Interviewer: The target is a toxin from the Rhizobium/Agrobacterium group: MNFWKKCIANMSGEAKGYKLAPRARRDLAEIWRYTFETWSLAQADAYYGDIISTVQAIASGRKRGKPIDQIHQGYLTCSCGSHWIVYRQRGAQVVIIRILHQRMNLSRHL

The starting design is a 75-residue minibinder: NLTPEERAQALIERVVEAAHPMRQHLLNKMSREDIEEFAAMLKETARRELRSPELRRFAEKVADALYREWLRRHQ

Backbone model:
């Protein structure tokens, strides 16, 4: 079995009611890397999973973030751990715009 | 035709995805030959495509961590 192809194949969230914008994918990878280098593989995977679970809850309607129209019209935020998940609704699909540490200034980074 | 920076970013994202929890079920199904090949390919790809020593070390640490996790699961 060629696990290389399976393990490095791109994943898309479009079939799951959400999509990660390119910058959000980079944000998530940076979060995983930081957590892995600071703590462990297990902690990095757990936190990554927490973020994805929150995104899935947003996409399914189980969670709704707080509008931040004063910063960017149409954007919402939902917290997960130490991060804000910044997203917008686009039809039936949720688009994840950024995943930013809560100490970051949203207006400066959006 | 990606720039070196774009190739490095894409590789980092693929490294993170390879370690993603959903892929850890695949780790259970890998033979020793499979995980050795995967770890070797990850290290070689990082050596070839990442110019930053820090990013190369990151990729190597991920490969080693996945191998150690494979060993733990197959004891």
């Amino acid at each position: 079995m060629n696990f290389w192809k399976k393990c490095i194949a791109n994943m898309s969230g479009e079939a799951k009611g959400y999509k990660l914008a390119p910058r959000a994918r980079r944000d998530l990878a940076e979060i995983w890397r930081y957590t892995f280098e600071t703590w462990s593989l297990a902690q990095a995977d757990a936190y990554y999973g927490d973020i994805i679970s929150t995104v899935q809850a947003i996409a399914s309607g189980r969670k709704r973030g707080k509008p931040i129209d004063q910063i960017h019209q149409g954007y919402l935020t939902c917290s997960c751990g130490s991060h804000w998940i910044v997203y917008r609704q686009r039809g039936a699909q949720v688009v994840i715009i950024r995943i930013l540490h809560q100490r970051m200034n949203l207006s400066r980074h959006l | 035709n990606l720039t070196p920076e774009e190739r490095a970013q894409a590789l980092i994202e693929r490294v993170v995805e390879a370690a993603h929890p959903m892929r850890q079920h695949l780790l259970n199904k890998m033979s020793r030959e499979d995980i050795e090949e995967f770890a070797a390919m990850l290290k070689e790809t990082a050596r070839r495509e990442l110019r930053s020593p820090e990013l190369r070390r990151f990729a190597e640490k991920v490969a080693d961590a996945l191998y150690r996790e494979w060993l733990r699961r197959h004891q």

Where do they meet?

Designer: On a helical surface of the target. Binder helix 1 runs across the target's Ile8, Trp32 and Tyr48, helix 2 covers its Trp4, and helix 3 lies against its Phe36 and Leu41. All structures and binding effects here are computed, not measured, and may be mistaken.

Interviewer: With glutamate 13 to aspartate and leucine 26 to isoleucine, does the binder hold on as well as before?

Designer: No, it is predicted to hold far less well. The shorter Asp13 loses the target's Arg25 and Arg26. Ile26 settles against the target's Cys7 and Met11, but helix 2 loses contacts with Trp4 and Cys7. Either mutation could be responsible, and neither is kept.

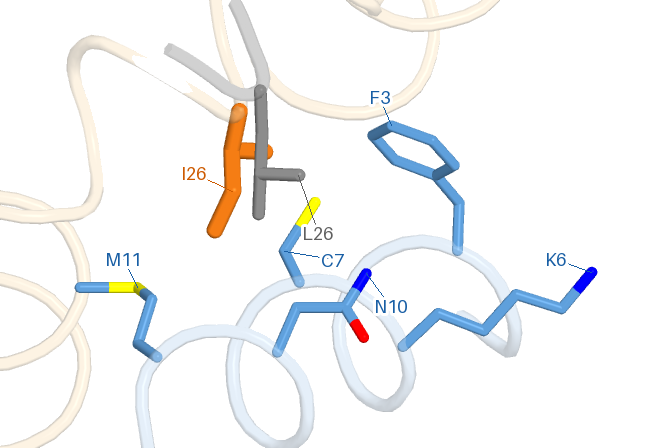
Leucine 26 to isoleucine, with the old side chain gray, the new one orange, and target residues including Cys7 and Met11 blue. In every panel, a dashed line is a polar contact in that particular model; only those that persist from model to model count as bonds in the text.

Interviewer: Suppose leucine 42 to histidine and glutamate 54 to leucine were present. Would this be a poorer binder?

Designer: Yes, a far poorer one in the prediction. In the baseline, Leu42 rests on the target's Trp4 and Glu54 grazes its Arg33. The mutant cannot be placed reliably, so its contacts offer no explanation, though polar histidine may suit leucine's greasy spot badly.

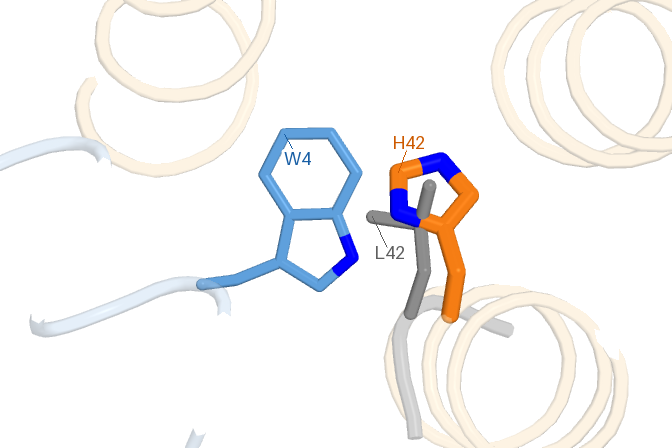
Leucine 42 to histidine, beside the target's Trp4.

Interviewer: Do proline 21 to phenylalanine and glutamine 24 to arginine impair binding?

Designer: No, predicted binding improves greatly, and this becomes the baseline. Gln24 only brushes the target's Asp45, whereas the longer, positive Arg24 forms a salt bridge with it, and the binder's His20 gains a hydrogen bond there too. Phe21 gives up proline's contact with the target's Tyr48 and hardly reaches Cys7. Removing proline might steady the helix, but this mutant cannot separate the effects.

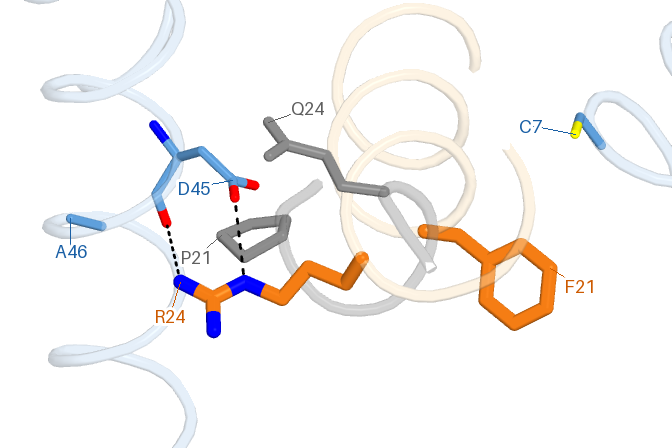
Proline 21 to phenylalanine and glutamine 24 to arginine, with the old binder laid onto the new pose near the target's Cys7 and Asp45.

Interviewer: Choose one label for histidine 20 to methionine with aspartate 34 to isoleucine: beneficial, detrimental, or neutral.

Designer: Neutral, as modelled, so the baseline stays. Met20 loses the hydrogen bond to the target's Asp45 but adds packing against Trp32, perhaps an even trade. Ile34 makes less contact with the target's Phe3 than aspartate does.

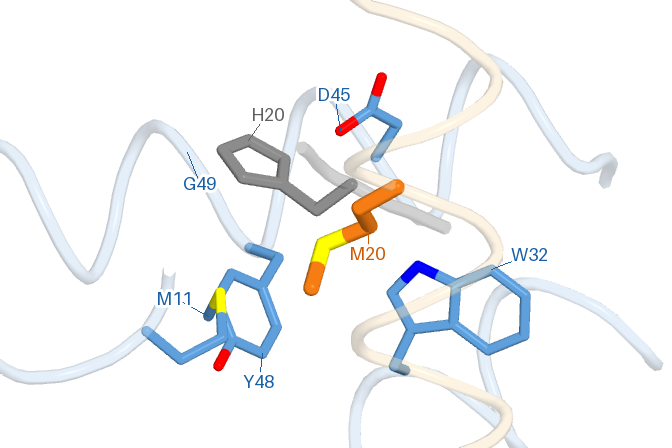
Histidine 20 to methionine, near the target's Trp32, Asp45 and Tyr48.

Interviewer: True or false: arginine 14 to phenylalanine, arginine 23 to tyrosine, aspartate 34 to glutamate and alanine 59 to valine would cost some binding.

Designer: False; predicted binding improves, and all four carry forward. Phe14 keeps arginine's contact with the target's Ile8 and adds Trp4, both suitable partners for a nonpolar ring. Tyr23 still lies against the target's Leu41, Ala42 and Asp45, without arginine's salt bridge. Glu34 loses the target's Phe3, and position 59 has no stable target contact either way. No single mutation can take the credit.

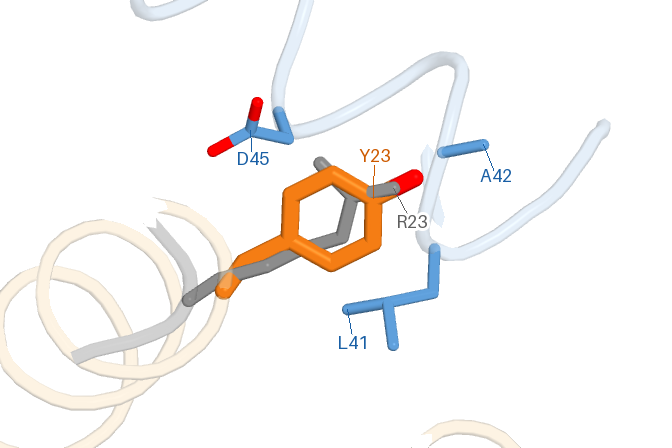
Arginine 23 to tyrosine, by the target's Leu41, Ala42 and Asp45.

Interviewer: Would valine 16 to isoleucine and methionine 41 to phenylalanine be worth keeping?

Designer: Not especially; computed binding barely changes. Ile16 meets the target's Ala29, Trp32 and Tyr48 just as valine does, and Phe41 replaces methionine against its Trp4. Both sites seem to tolerate a somewhat larger hydrophobic group.

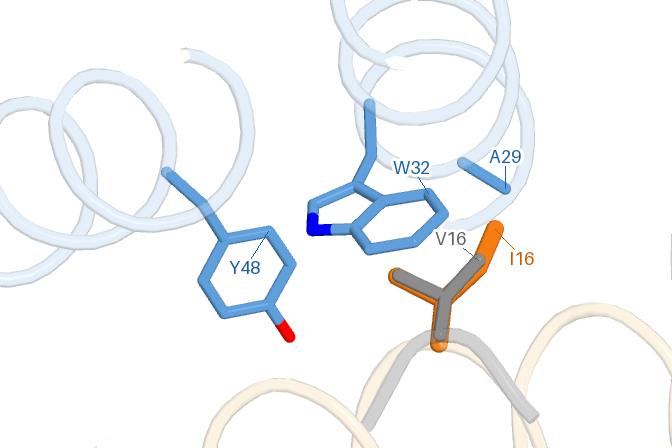
Valine 16 to isoleucine, among the target's Ala29, Trp32 and Tyr48.

Interviewer: With alanine 19 to methionine and phenylalanine 21 to isoleucine, does the mutant hold on as well?

Designer: Yes, about as well by prediction, leaving the baseline unchanged. Met19 keeps alanine's contact with the target's Trp32. Ile21 touches the target's Cys7 and Asn10 in addition to Met11, so broader contact need not bring a gain.

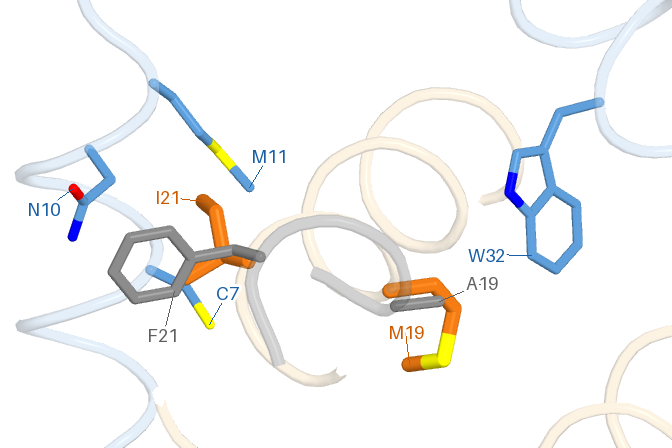
Phenylalanine 21 to isoleucine and alanine 19 to methionine, with the target's Cys7, Asn10, Met11 and Trp32.

Interviewer: Suppose we have phenylalanine 21 to leucine, tyrosine 23 to leucine, phenylalanine 38 to isoleucine and phenylalanine 58 to alanine. Is that a poorer binder?

Designer: Yes, it is expected to be poorer. Phe58 spans the target's Trp32, Arg33, Phe36 and Glu37, a surface that tiny alanine scarcely reaches. That is a plausible cause, but Leu21 also shifts from the target's Met11 to Cys7, Leu23 loses its Ala42, and Ile38 moves from its Trp4 to Phe3.

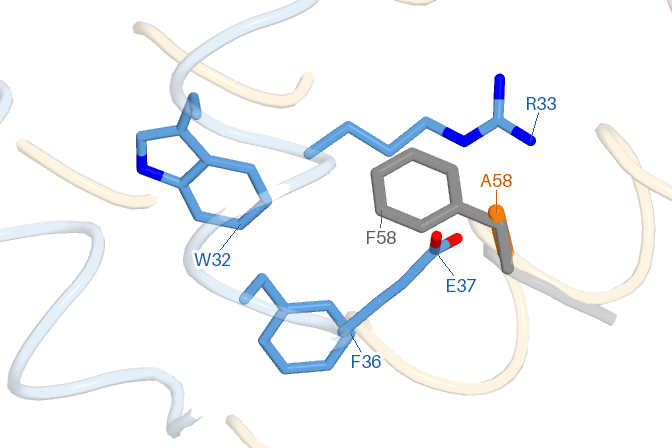
Phenylalanine 58 to alanine, opposite the target's Trp32, Arg33, Phe36 and Glu37.

Interviewer: Do glutamate 17 to leucine, histidine 20 to asparagine, phenylalanine 21 to tryptophan and phenylalanine 58 to asparagine impair binding?

Designer: Yes, modelled binding is impaired. Leu17 sits closer than glutamate to the target's Met11 and Tyr48, Asn20 hydrogen-bonds to its Trp32 instead of Asp45, and Trp21 leaves its Met11 for Phe3 and Lys6. Small, polar Asn58 loses most of phenylalanine's packing, again suggesting that this position needs hydrophobic bulk.

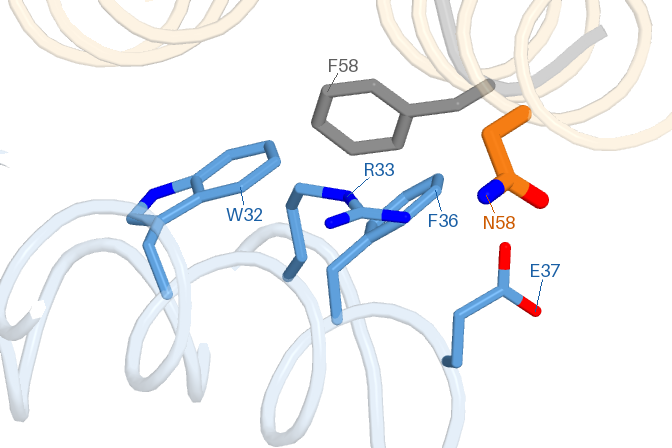
Phenylalanine 58 to asparagine, facing the target's Trp32, Arg33, Phe36 and Glu37.

Interviewer: Which label fits phenylalanine 14 to tryptophan, valine 16 to arginine, histidine 20 to asparagine and arginine 24 to lysine: beneficial, detrimental, or neutral?

Designer: Strongly detrimental, the prediction says. Trp14 keeps the target's Trp4 and Ile8. Arg16 brings a charge against the target's Trp32 and Tyr48, probably costly despite a hydrogen bond to the tyrosine. Meanwhile the target's Asp45 loses its hydrogen bonds and salt bridge from binder positions 20 and 24. The harm could come from either site or both.

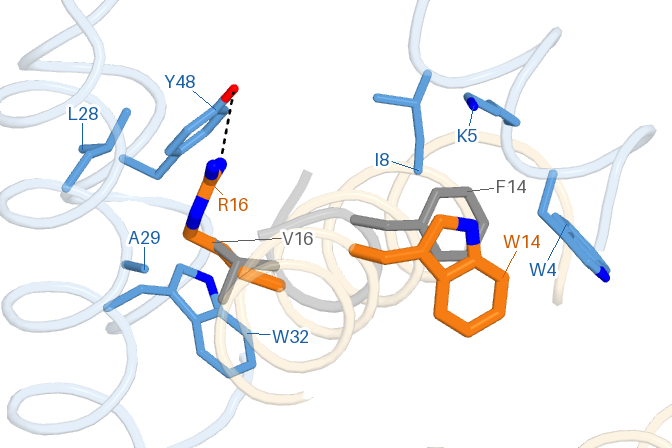
Valine 16 to arginine and phenylalanine 14 to tryptophan, near the target's Trp4, Ile8, Trp32 and Tyr48.

Interviewer: True or false: phenylalanine 14 to arginine and phenylalanine 21 to proline would cost some binding.

Designer: False; predicted binding is retained, and the baseline stands. Both restore starting residues, giving up close packing on the target's Trp4, Ile8 and Met11. Neither ring seems essential, which points to Arg24 as the likelier source of the earlier large gain.

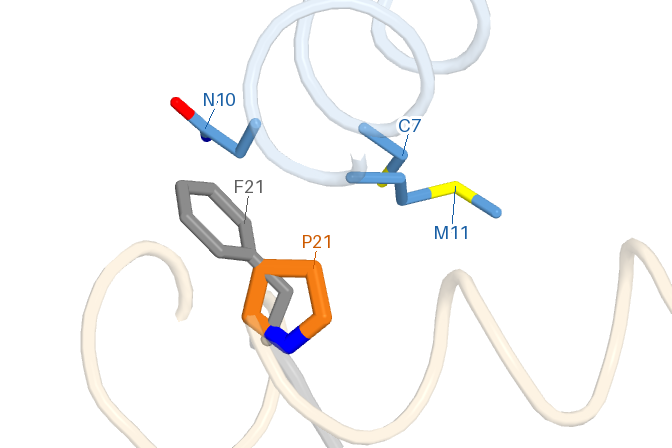
Phenylalanine 21 to proline, beside the target's Cys7, Asn10 and Met11.

Interviewer: If glutamine 9 to aspartate and phenylalanine 38 to tyrosine were adopted, would they be worth keeping?

Designer: Not especially; expected binding hardly moves. Asp9 turns simple contact with the target's Arg26 into a salt bridge, and Tyr38 stays on its Trp4. The charge pair may only repay the cost of shedding water.

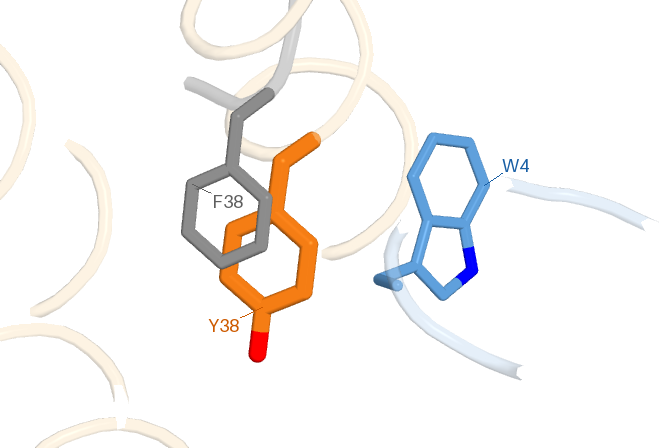
Phenylalanine 38 to tyrosine, next to the target's Trp4.

Interviewer: Does the binder hold on as well with phenylalanine 14 to asparagine and leucine 55 to methionine?

Designer: Yes, about as well in the model, so neither is adopted. Asn14 keeps the target's Trp4 and Ile8 and adds a hydrogen bond to its Arg25, so a polar residue appears acceptable here. Met55, like leucine, only skims the target's Arg33.

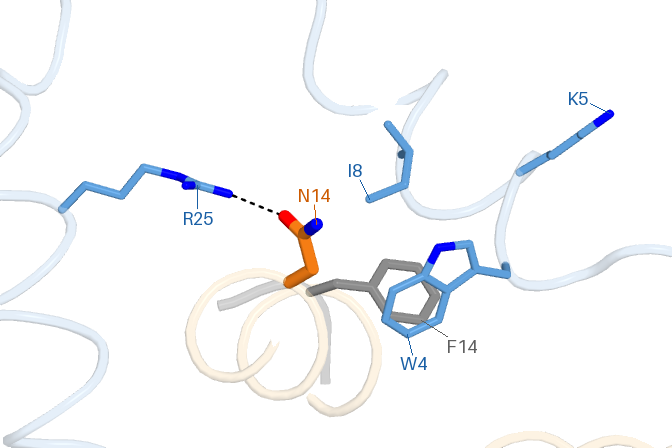
Phenylalanine 14 to asparagine, near the target's Trp4, Ile8 and Arg25.

Interviewer: Suppose the mutations are phenylalanine 14 to threonine, phenylalanine 38 to leucine, leucine 55 to lysine and phenylalanine 58 to leucine. Is the binder poorer?

Designer: No, it is predicted to be about as good, and the baseline remains. Thr14 loses the target's Ile8, Leu38 draws back from its Trp4, and Lys55 makes no lasting contact. Leu58 loses the target's Trp32 but still covers Arg33, Phe36 and Glu37. Unlike alanine or asparagine, leucine seems to supply enough nonpolar surface.

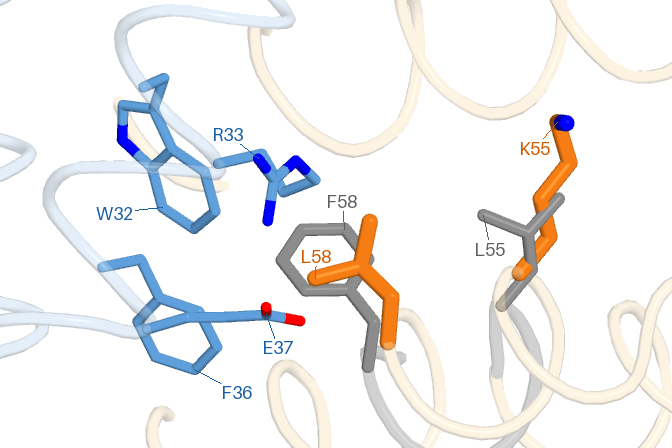
Phenylalanine 58 to leucine and leucine 55 to lysine, with the target's Trp32, Arg33, Phe36 and Glu37.

Interviewer: Do tyrosine 23 to arginine and methionine 41 to tyrosine impair binding?

Designer: No; computed binding is left intact, with no gain to keep. Arg23 regains its salt bridge to the target's Asp45, but the binder's Arg24 loses its packing and backbone hydrogen bond there, so the arginines may compete. Tyr41 takes methionine's place on the target's Trp4.

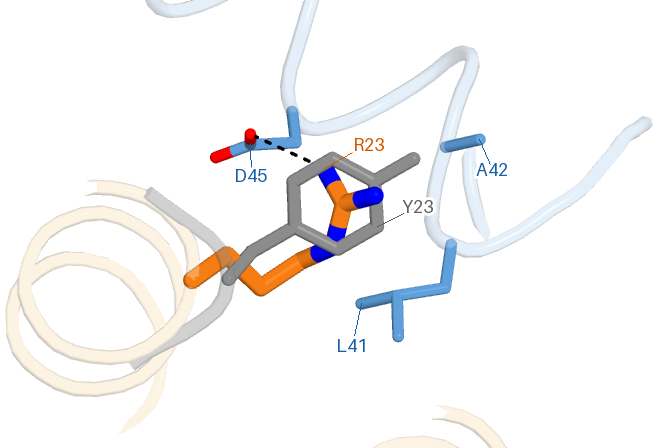
Tyrosine 23 to arginine, by the target's Leu41, Ala42 and Asp45.

Interviewer: Is alanine 19 to phenylalanine with phenylalanine 21 to valine beneficial, detrimental, or neutral?

Designer: Detrimental, as predicted. Val21 moves from the target's Met11 to Asn10. Phe19 reaches beyond the target's Trp32 to Leu41, while the binder's Tyr23, Phe58 and Leu66 lose the target's Ala42, Glu37 and Leu41, respectively. A rigid ring may crowd a spot that accepts flexible methionine, though valine could contribute.

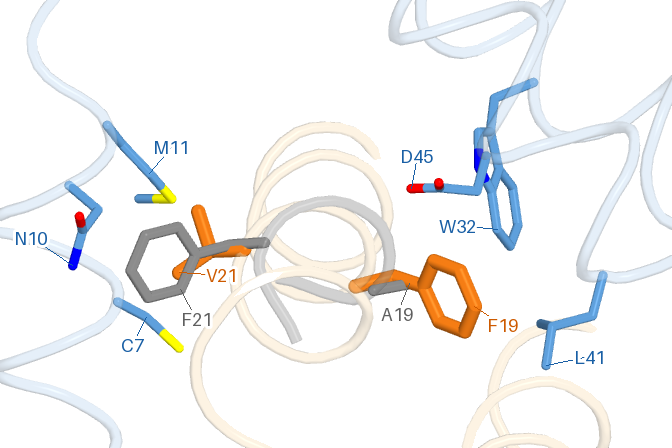
Phenylalanine 21 to valine and alanine 19 to phenylalanine, near the target's Asn10, Met11, Trp32 and Leu41.

Interviewer: Which design is best overall?

Designer: The baseline carrying Phe14, Phe21, Tyr23, Arg24, Glu34 and Val59, which has a confidently modelled interface and is predicted to bind far better than the start: NLTPEERAQALIEFVVEAAHFMYRHLLNKMSREEIEEFAAMLKETARRELRSPELRRFVEKVADALYREWLRRHQ

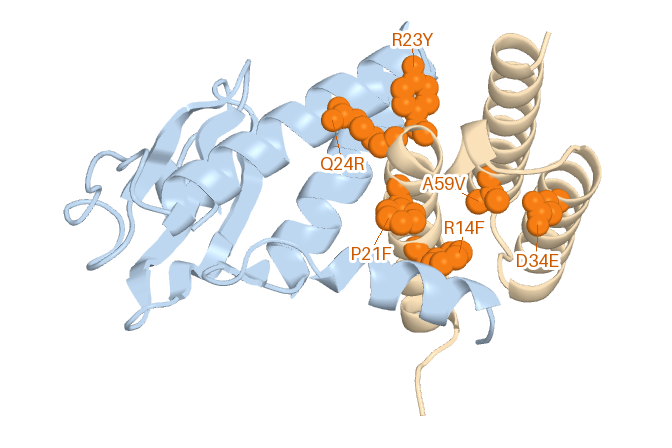
The final complex, target pale blue and binder pale orange, with side chains that differ from the start as orange spheres.

Interviewer: What does this target want from a binder?

Designer: The predictions favor arginine at binder position 24, paired with the target's Asp45 and supported by histidine at 20, where methionine is also tolerated. They favor valine or isoleucine at 16 against the target's Trp32 and Tyr48, phenylalanine or leucine at 58 against its Phe36, and hydrophobic or aromatic side chains at 38 and 41 near its Trp4. Position 14 is permissive.

They disfavor mutants with arginine at 16, asparagine at 20, lysine at 24, phenylalanine at 19, or small residues at 58, as well as Asp13 with Ile26 and His42 with Leu54. Because these mutations all come in combinations, each single-position preference remains an inference.